# Fitting a nanobody to a charged helical surface

How does a binder grip a surface where charged and greasy side chains sit side by side? Covering a nonpolar patch releases water, but covering a charge is costly unless the binder supplies a partner for it. This site, on a ribbon-helix-helix domain-containing protein from Rhodospirillales, poses both problems at once.

Target sequence: MLKIVCGEKPLSHRFQNIQSRLQSRNVTICGHRTSLRLEGDVWSALEEICIRENKSVHAVCELIEERRVGSSRTAAVRAYILTYFRAAASESGHVQAGHGSMKQVKNQAPASDQTCVNTEIRVNL

Starting nanobody: EVQLVESGGGVVQPGGSLRLSCVASRITIKDLAMAWYRQTPGNQRDWLATILSNGAIRYADSVKGRFTVSRDNAKNTVYLQMNSLRPEDTALYYCRDMLYDYWGQGTLVTVSS

The two are predicted to dock like this:
């Protein structure tokens, strides 16, 4: 349980609600319309940054593009988003989110999560 | 041309409720992040609430628990349900598309006794 290998009720909202299907959307960067293909929860994380920074998606993507070196545009966007939220992480925030509850159960067995069920890992916080 | 048209504003007593609507045309709002803002004269627009593209909802602390955002994809409409209204909620209310940055013209809400 895995993991292969599975999910559990305490984790269901953390794993089962991840929107990982790719979605393409047009953005304008430096006056040029381009298409970005990002997972649904990556789009939502970008939108939260836009709210916090009082900027459009276009403006944030343009700032990321100005600093992009040696990677694809989508990789740069994902890396920026990850870094943005990790910079705000705190020990109390991890506790409030229930982090640390995935430690091995008794021995590492099985199992209980128990292969088989439809499972996931929370990554957008 | 893309248009966002807010409606449902009006005059209400403190403690009352209103439901605002934002109807979109020439843009499909399914899976778009849509937000509500408000503005009082002489001040910047304040963010109130957003329904994110993945369906998650965020609220400003000033309205959390009193306002609820929802979306009806069949009508291409976003709603703001406002309960327990206070005089300080008096403002011009706007909806906004977060991806393409379109705004409506606003609808006026007045809360006075």
């Amino acid at each position: 349980m895995l993991k292969i290998v599975c999910g559990e009720k305490p984790l269901s909202h953390r794993f089962q609600n991840i929107q990982s299907r790719l979605q393409s959307r047009n953005v304008t960067i430096c006056g040029h319309r381009t298409s970005l293909r990002l997972e649904g929860d990556v789009w939502s994380a970008l939108e939260e940054i836009c709210i916090r920074e009082n900027k459009s998606v276009h403006a944030v993507c343009e700032l990321i593009e100005e600093r992009r070196v040696g990677s694809s545009r989508t990789a740069a966007v994902r890396a920026y988003i990850l870094t943005y939220f990790r910079a705000a992480a705190s020990e109390s925030g991890h506790v409030q989110a229930g982090h640390g509850s995935m430690k091995q159960v008794k021995n590492q067995a099985p199992a209980s999560d128990q292969t088989c069920v439809n499972t996931e890992i929370r990554v957008n916080l | 041309e893309v248009q966002l048209v807010e409606s449902g504003g009006g005059v209400v007593q403190p403690g009352g409720s209103l439901r605002l609507s934002c109807v979109a045309s020439r843009i499909t709002i399914k899976d778009l992040a849509m937000a509500w803002y408000r503005q009082t004269p002489g001040n910047q627009r304040d963010w109130l609430a957003t329904i994110l593209s993945n369906g998650a909802i965020r609220y400003a602390d000033s309205v959390k628990g009193r306002f609820t955002v929802s979306r009806d994809n069949a009508k291409n409409t976003v709603y703001l349900q406002m309960n327990s209204l206070r005089p300080e909620d008096t403002a011009l209310y706007y909806c906004r598309d977060m991806l393409y940055d379109y705004w409506g013209q606003g609808t006026l809400v007045t809360v006075s006794s």

Residues are numbered sequentially along each chain, not by an antibody scheme. All structures and outcomes here come from computed predictions, not measurements. Every edit is in the binder, and each candidate is compared with the parent, the best design up to that point.

## Ser53Gly

Binder Ser53, in CDR2, hydrogen-bonds to target Ser44 and Glu47, and its backbone also bonds to Glu47. What happens when glycine removes the side chain?

The candidate ranks far worse, with no reliable placement on the target. Glycine lacks the hydroxyl and loosens the backbone, and either could be responsible.

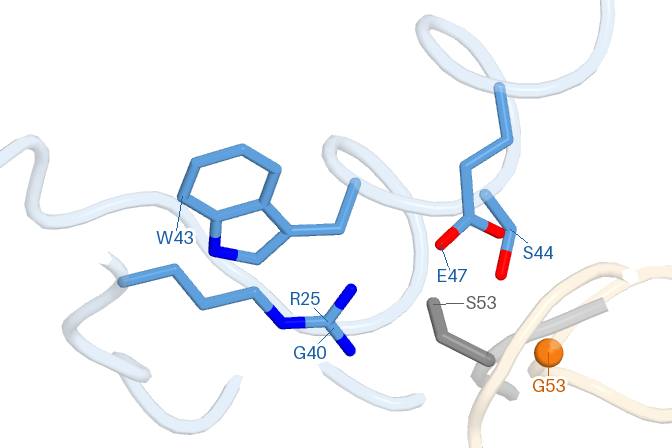
Ser53Gly near target Ser44 and Glu47, with the old side chain gray, the new one orange and target residues blue. The close-ups each come from a single predicted structure, whose polar contacts are dashed; a bond that most other predictions lack is treated as absent in the text.

## Ser53Asn

Asparagine can also donate hydrogen bonds. Can it take over binder Ser53's links to target Ser44 and Glu47?

Computed binding falls steeply, and the pose is uncertain. Polarity alone seems insufficient: the position probably needs serine's short reach as well.

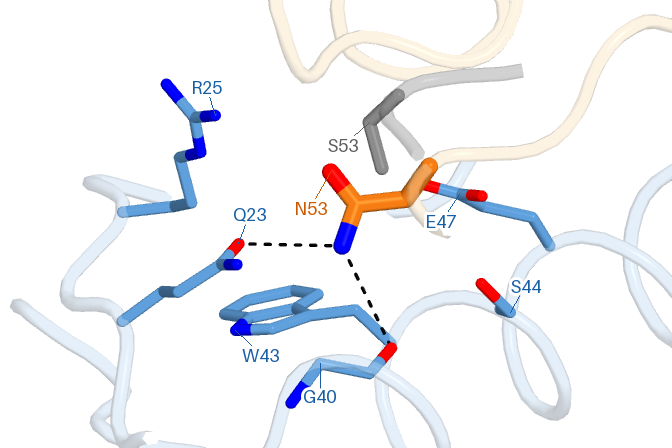
Ser53Asn beside target Arg25, Ser44 and Glu47.

## Ser53Asp and Arg96Thr

Aspartate replaces the serine that bonds to target Ser44 and Glu47, while threonine replaces CDR3's Arg96, which only grazes target Lys55 and Ser56. How does the pair fare?

It is computed to be strongly unfavorable and yields no dependable complex. An acid facing target Glu47 is a plausible cause, although the edits are not separated.

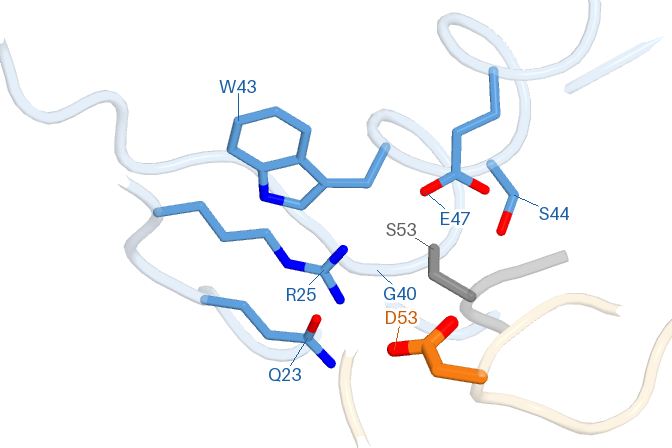
Ser53Asp laid onto the parent's pose, near target Arg25, Ser44 and Glu47.

## Leu52Tyr and Arg58Tyr

In CDR2, Leu52 rests against target Ser44, Glu47 and Glu48, and Arg58 packs against and forms a salt bridge with Glu48. What do two tyrosines make of this helix face?

The candidate is predicted to bind much more weakly, without a clear pose. The salt bridge is forfeited and the rings may crowd the helix, but their shares of the loss are unknown.

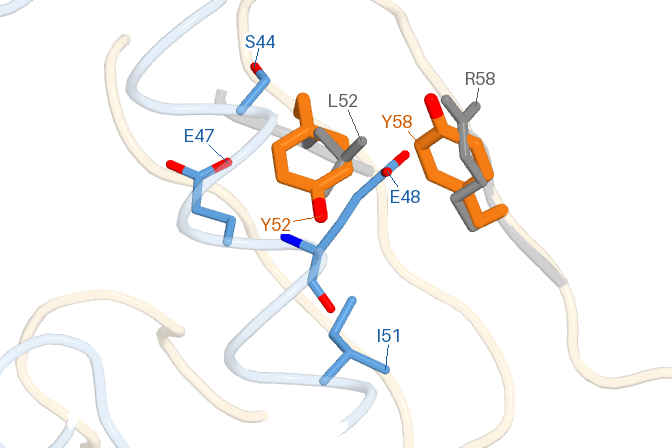
Leu52Tyr and Arg58Tyr laid onto the parent's pose, by target Ser44, Glu47, Glu48 and Ile51.

## Ala33Lys and Leu99Met

CDR1's Ala33 touches target Glu47. CDR3's Leu99 lies against target Arg25 and Val57, with a backbone hydrogen bond to His58. How do a positive lysine and a flexible methionine compare?

They rank far worse, and no convincing arrangement emerges. Lysine complements the glutamate's charge but may not fit in alanine's space; methionine could also contribute.

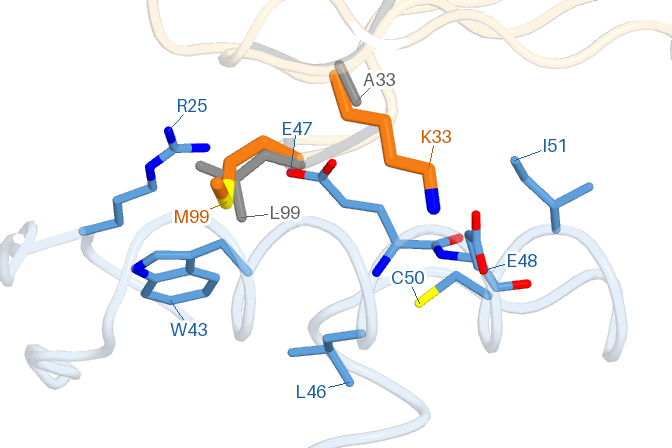
Ala33Lys and Leu99Met laid onto the parent's pose, near target Arg25, Trp43 and Glu47.

## Ser53Lys and Tyr100Thr

Lysine replaces the serine bonded to target Ser44 and Glu47, and threonine replaces CDR3's Tyr100, which merely brushes target His58. What does this combination do?

Computed binding drops sharply, leaving the pose unresolved. The threonine's role is unknown, but the result fits a need for a small hydroxyl at binder position 53.

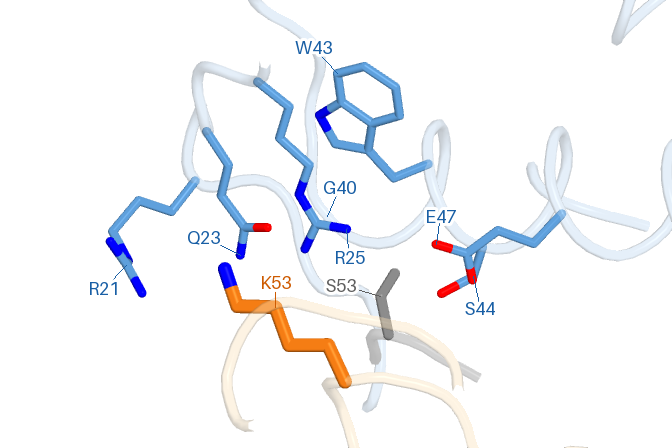
Ser53Lys laid onto the parent's pose, among target Arg25, Trp43, Ser44 and Glu47.

## Leu99Tyr and Tyr100Asp

Binder Leu99 contacts target Arg25, Val57 and His58, while Tyr100 hardly reaches His58. What follows from a ring at the first position and an acid at the second?

The candidate ranks better and becomes the parent. Tyr99 packs against target Arg25, Trp43, Glu47 and Val57 and hydrogen-bonds to Arg25 and Glu47, while Asp100 bonds to His58. Binder Arg96 gains a hydrogen bond to target Asn54, and binder Met98 pairs backbones with target Val57. Tyrosine plausibly suits this mixed surface by offering both a ring and a hydroxyl, though the credit belongs to the pair.

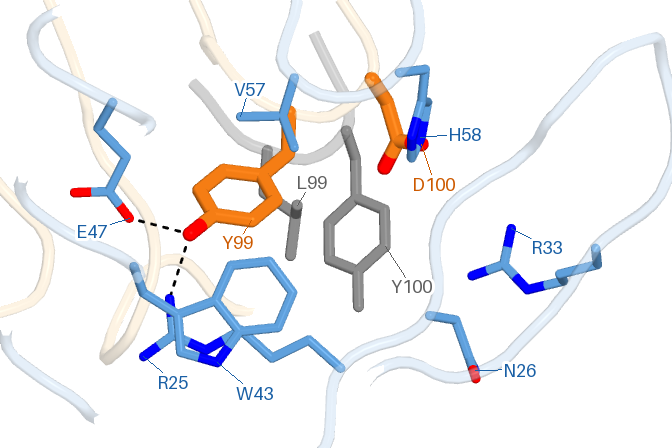
Leu99Tyr and Tyr100Asp with target Arg25, Trp43, Glu47, Val57 and His58.

## Leu52Pro and Tyr99Arg

Binder Leu52 covers target Ser44, Glu47 and Glu48, and Tyr99 spans target Arg25, Trp43, Glu47 and Val57. Can proline and arginine fill these roles?

The edits are computed to be highly unfavorable, with no trustworthy pose. Proline may distort CDR2, and arginine would bring a positive charge toward target Arg25.

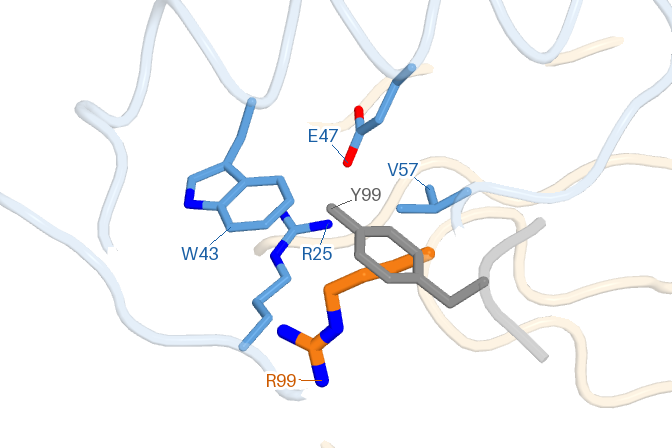
Tyr99Arg near target Arg25, Trp43, Glu47 and Val57.

## Ser53Asp and Arg96Ser

In this parent, Ser53 hydrogen-bonds to target Arg25, Ser44 and Glu47, and Arg96 to target Asn54. How do aspartate and serine do in their places?

Predicted binding is much weaker. Asp53 sits close to the like-charged target Glu47, and Ser96 has no lasting contact. The binder shifts, with Leu52 and Arg58 meeting target Ile51 as framework Trp47 leaves it. Repulsion between the acids is a likely contributor.

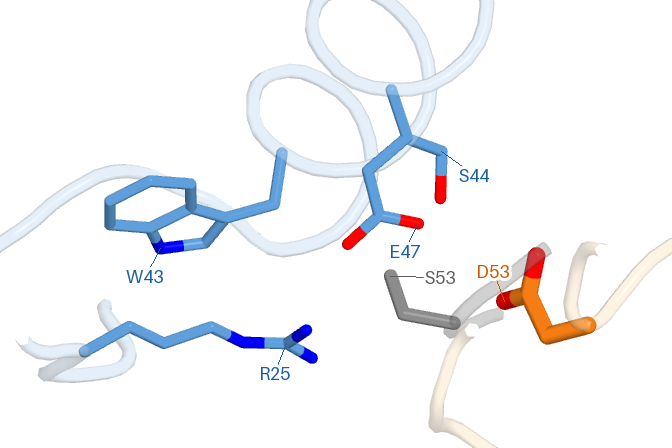
Ser53Asp beside target Arg25, Trp43, Ser44 and Glu47.

## Met98Glu and Tyr99Gln

CDR3's Met98 lies on target Cys50 and Ile51 and pairs backbones with Val57, while Tyr99 covers target Arg25, Trp43, Glu47 and Val57. What if both become more polar?

The candidate ranks far below the parent and finds no convincing pose. Glutamate is probably costly against a nonpolar patch, and glutamine lacks the ring's broad packing surface.

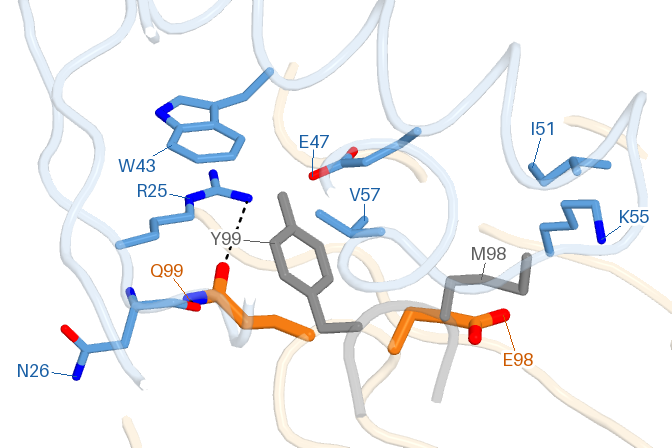
Met98Glu and Tyr99Gln near target Arg25, Trp43, Glu47, Ile51 and Val57.

## Ala33Lys and Tyr99Glu

Binder Ala33 touches target Glu47, and Tyr99 bonds to both Glu47 and Arg25. Can lysine and glutamate pair with these opposite charges?

Computed binding goes down heavily, and the placement is unreliable. The target's charges lie so close together that a partner for one may repel the other, and lysine may again be too large.

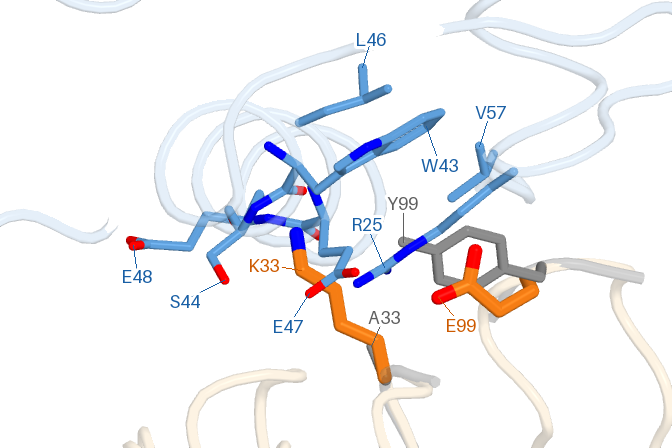
Ala33Lys and Tyr99Glu laid onto the parent's pose, near target Arg25, Trp43 and Glu47.

## Ala33Thr and Arg96Gln

Threonine replaces the alanine against target Glu47, and glutamine replaces the arginine bonded to target Asn54. Where does that leave the ranking?

It is about level, and the parent stays. Thr33 hydrogen-bonds to target Arg25, Gln96 makes no steady contact, and neighboring contacts rearrange. Gains may offset losses, or both edits may matter little.

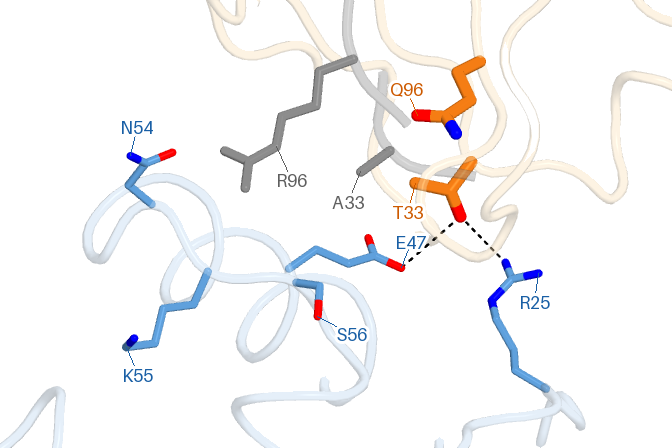
Ala33Thr and Arg96Gln with target Arg25, Glu47, Asn54, Lys55 and Ser56.

## Ala33His

Binder Ala33 meets target Glu47 with just a methyl group. What does a polar ring do there?

This lone edit is computed to be very unfavorable, and the pose is uncertain. Since threonine was accommodated, limited room is the likeliest explanation.

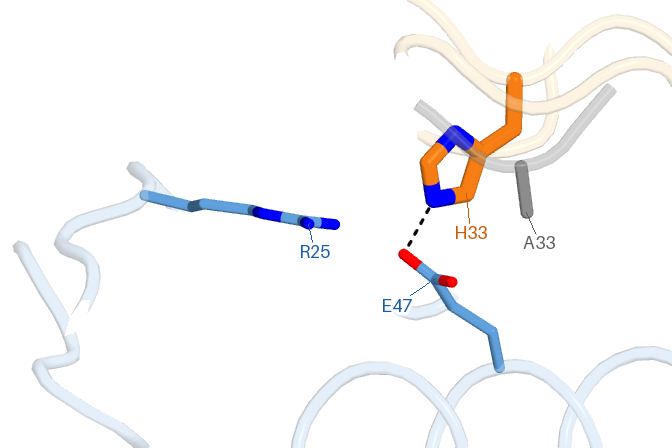
Ala33His near target Arg25 and Glu47.

## Leu52Arg

Binder Leu52 lies against target Ser44, Glu47 and Glu48. How does arginine fare beside these acids?

The candidate ranks worse. Arg52 does form salt bridges with both glutamates, bonds to Ser44 and touches Ile51, but the pose moves. Binder Trp47 leaves target Ile51, and binder Ser53 and Asn54 lose hydrogen bonds to target Ser44 and Asp41, respectively. The new attractions apparently do not repay that disruption.

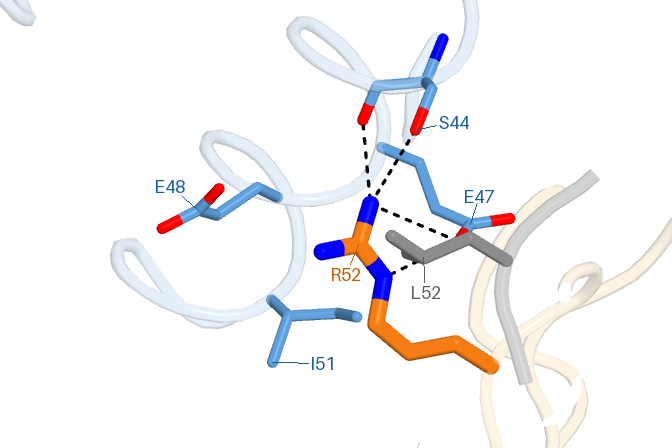
Leu52Arg with target Ser44, Glu47, Glu48 and Ile51.

## Ala56Arg

Ala56, in CDR2, has no consistent contact with the target. What does a long, positive side chain change?

The candidate is predicted to bind more tightly and becomes the parent. Arg56 forms a salt bridge with target Asp41, while binder Leu52 loses its contact with target Glu47. The gain probably comes from reaching an acid from a previously unused position.

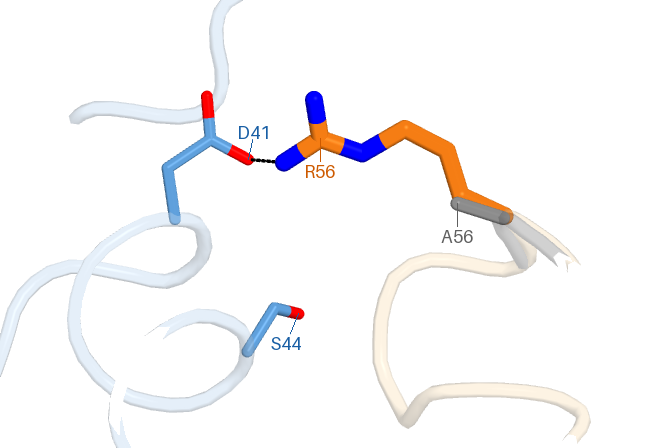
Ala56Arg near target Asp41 and Ser44.

## Ala33Val and Asn54Tyr

Binder Ala33 touches target Glu47. CDR2's Asn54 hydrogen-bonds to target Asp41 and Ser44, and through its backbone to Gln19 and Ser44. How do valine and tyrosine compare?

They rank much worse. Val33 still touches target Glu47, whereas Tyr54 lies against target Gln19, Gln23, Gly40 and Trp43 without asparagine's hydrogen bonds. Losing that network is the more evident explanation, though valine is not tested alone.

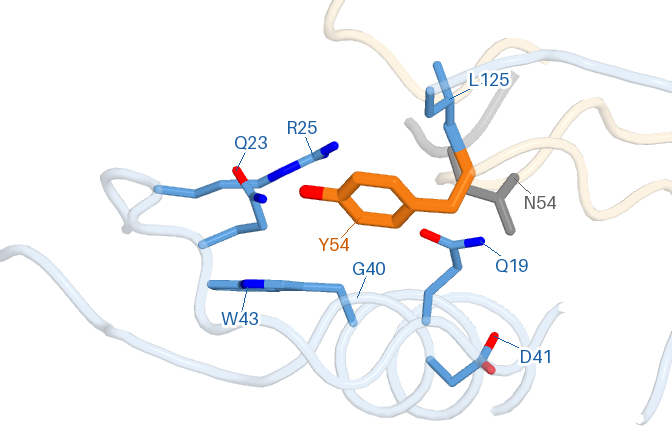
Asn54Tyr among target Gln19, Gln23, Gly40, Asp41 and Trp43.

## Leu52Met and Arg56Ala

Binder Leu52 now rests on target Ser44 and Glu48, and Arg56 pairs with target Asp41. What happens with methionine at the first and alanine back at the second?

Computed binding is essentially unchanged, so the parent is kept. Met52 touches target Ser44 and Ile51. The salt bridge disappears and binder Asn54 loses hydrogen bonds, but binder Arg58 reaches target Ile51 and binder Tyr37 bonds to target Asn54. These new contacts may compensate for the missing arginine.

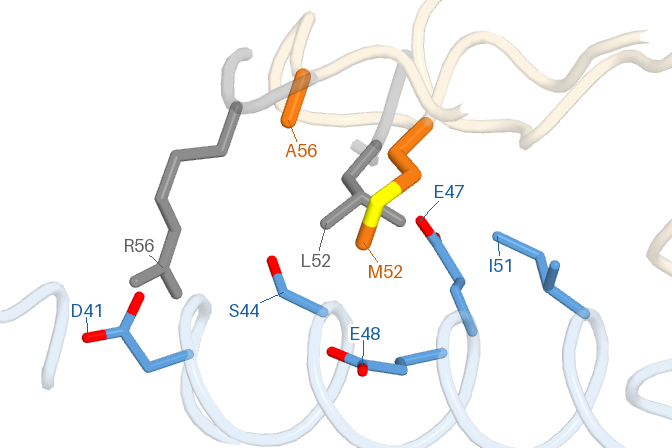
Leu52Met and Arg56Ala with target Asp41, Ser44, Glu48 and Ile51.

## Thr50Val and Ile57Lys

In CDR2, Thr50 sits against target Ile51, and Ile57 has no steady target contact. What comes of valine and lysine here?

The pair is computed to be favorable and is carried forward. Val50 keeps the Ile51 contact, Lys57 stays clear of the target, and binder Asn54 loses its backbone bond to target Gln19. The contacts do not explain the gain. Swapping a hydroxyl for a methyl may suit the greasy isoleucine, but neither edit is isolated.

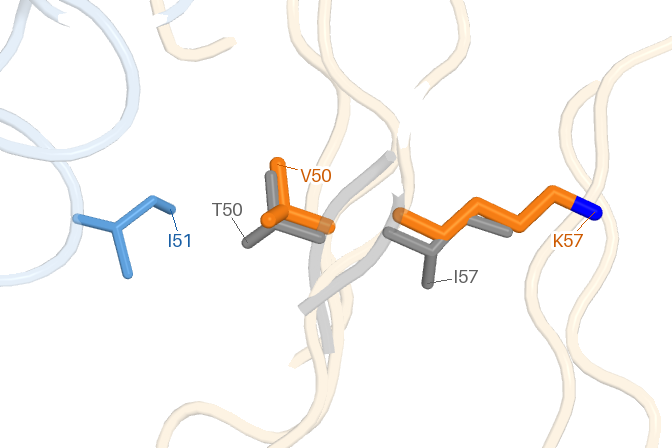
Thr50Val and Ile57Lys, shown with target Ile51.

## What the predictions favor

The best design carries Thr50Val, Ala56Arg, Ile57Lys, Leu99Tyr and Tyr100Asp. It ranks far above the starting nanobody, and its interface is predicted with confidence.

Its sequence: EVQLVESGGGVVQPGGSLRLSCVASRITIKDLAMAWYRQTPGNQRDWLAVILSNGRKRYADSVKGRFTVSRDNAKNTVYLQMNSLRPEDTALYYCRDMYDDYWGQGTLVTVSS

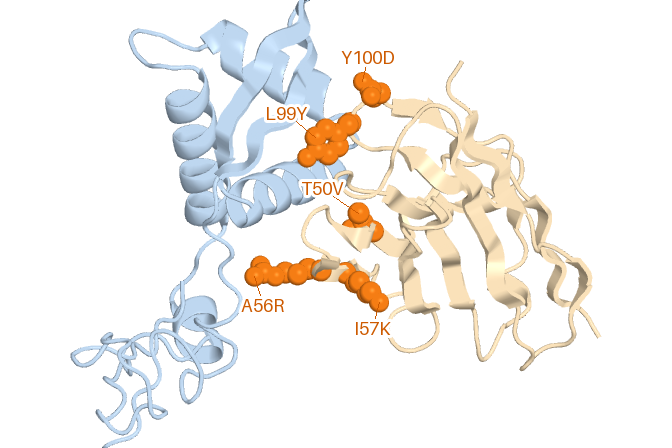
The whole final complex, with the target pale blue, the binder pale orange and side chains that differ from the start as orange spheres.

The predictions favor short polar side chains against the target's acidic helix: binder Ser53 for target Arg25 and Glu47, and binder Asn54 for target Asp41 and Ser44. Binder position 33 appears to need something small, such as alanine or threonine, and position 52 a leucine or methionine.

Around target Cys50 and Ile51, the favored design supplies nonpolar cover from binder Trp47, Val50 and Met98. Binder Tyr99 combines packing and hydrogen bonding across target Arg25, Trp43, Glu47 and Val57, with binder Asp100 reaching target His58. Positive charge fits at binder positions 56 and 58, where arginines meet target Asp41 and Glu48.

The predictions argue against replacing binder Ser53, especially with an acid facing target Glu47, and against bulk at binder position 33. They also discourage trading binder Asn54's hydrogen bonds or Tyr99's ring away, though those changes come only in pairs. Even a well-matched salt bridge is best avoided if it pulls the surrounding contacts out of place.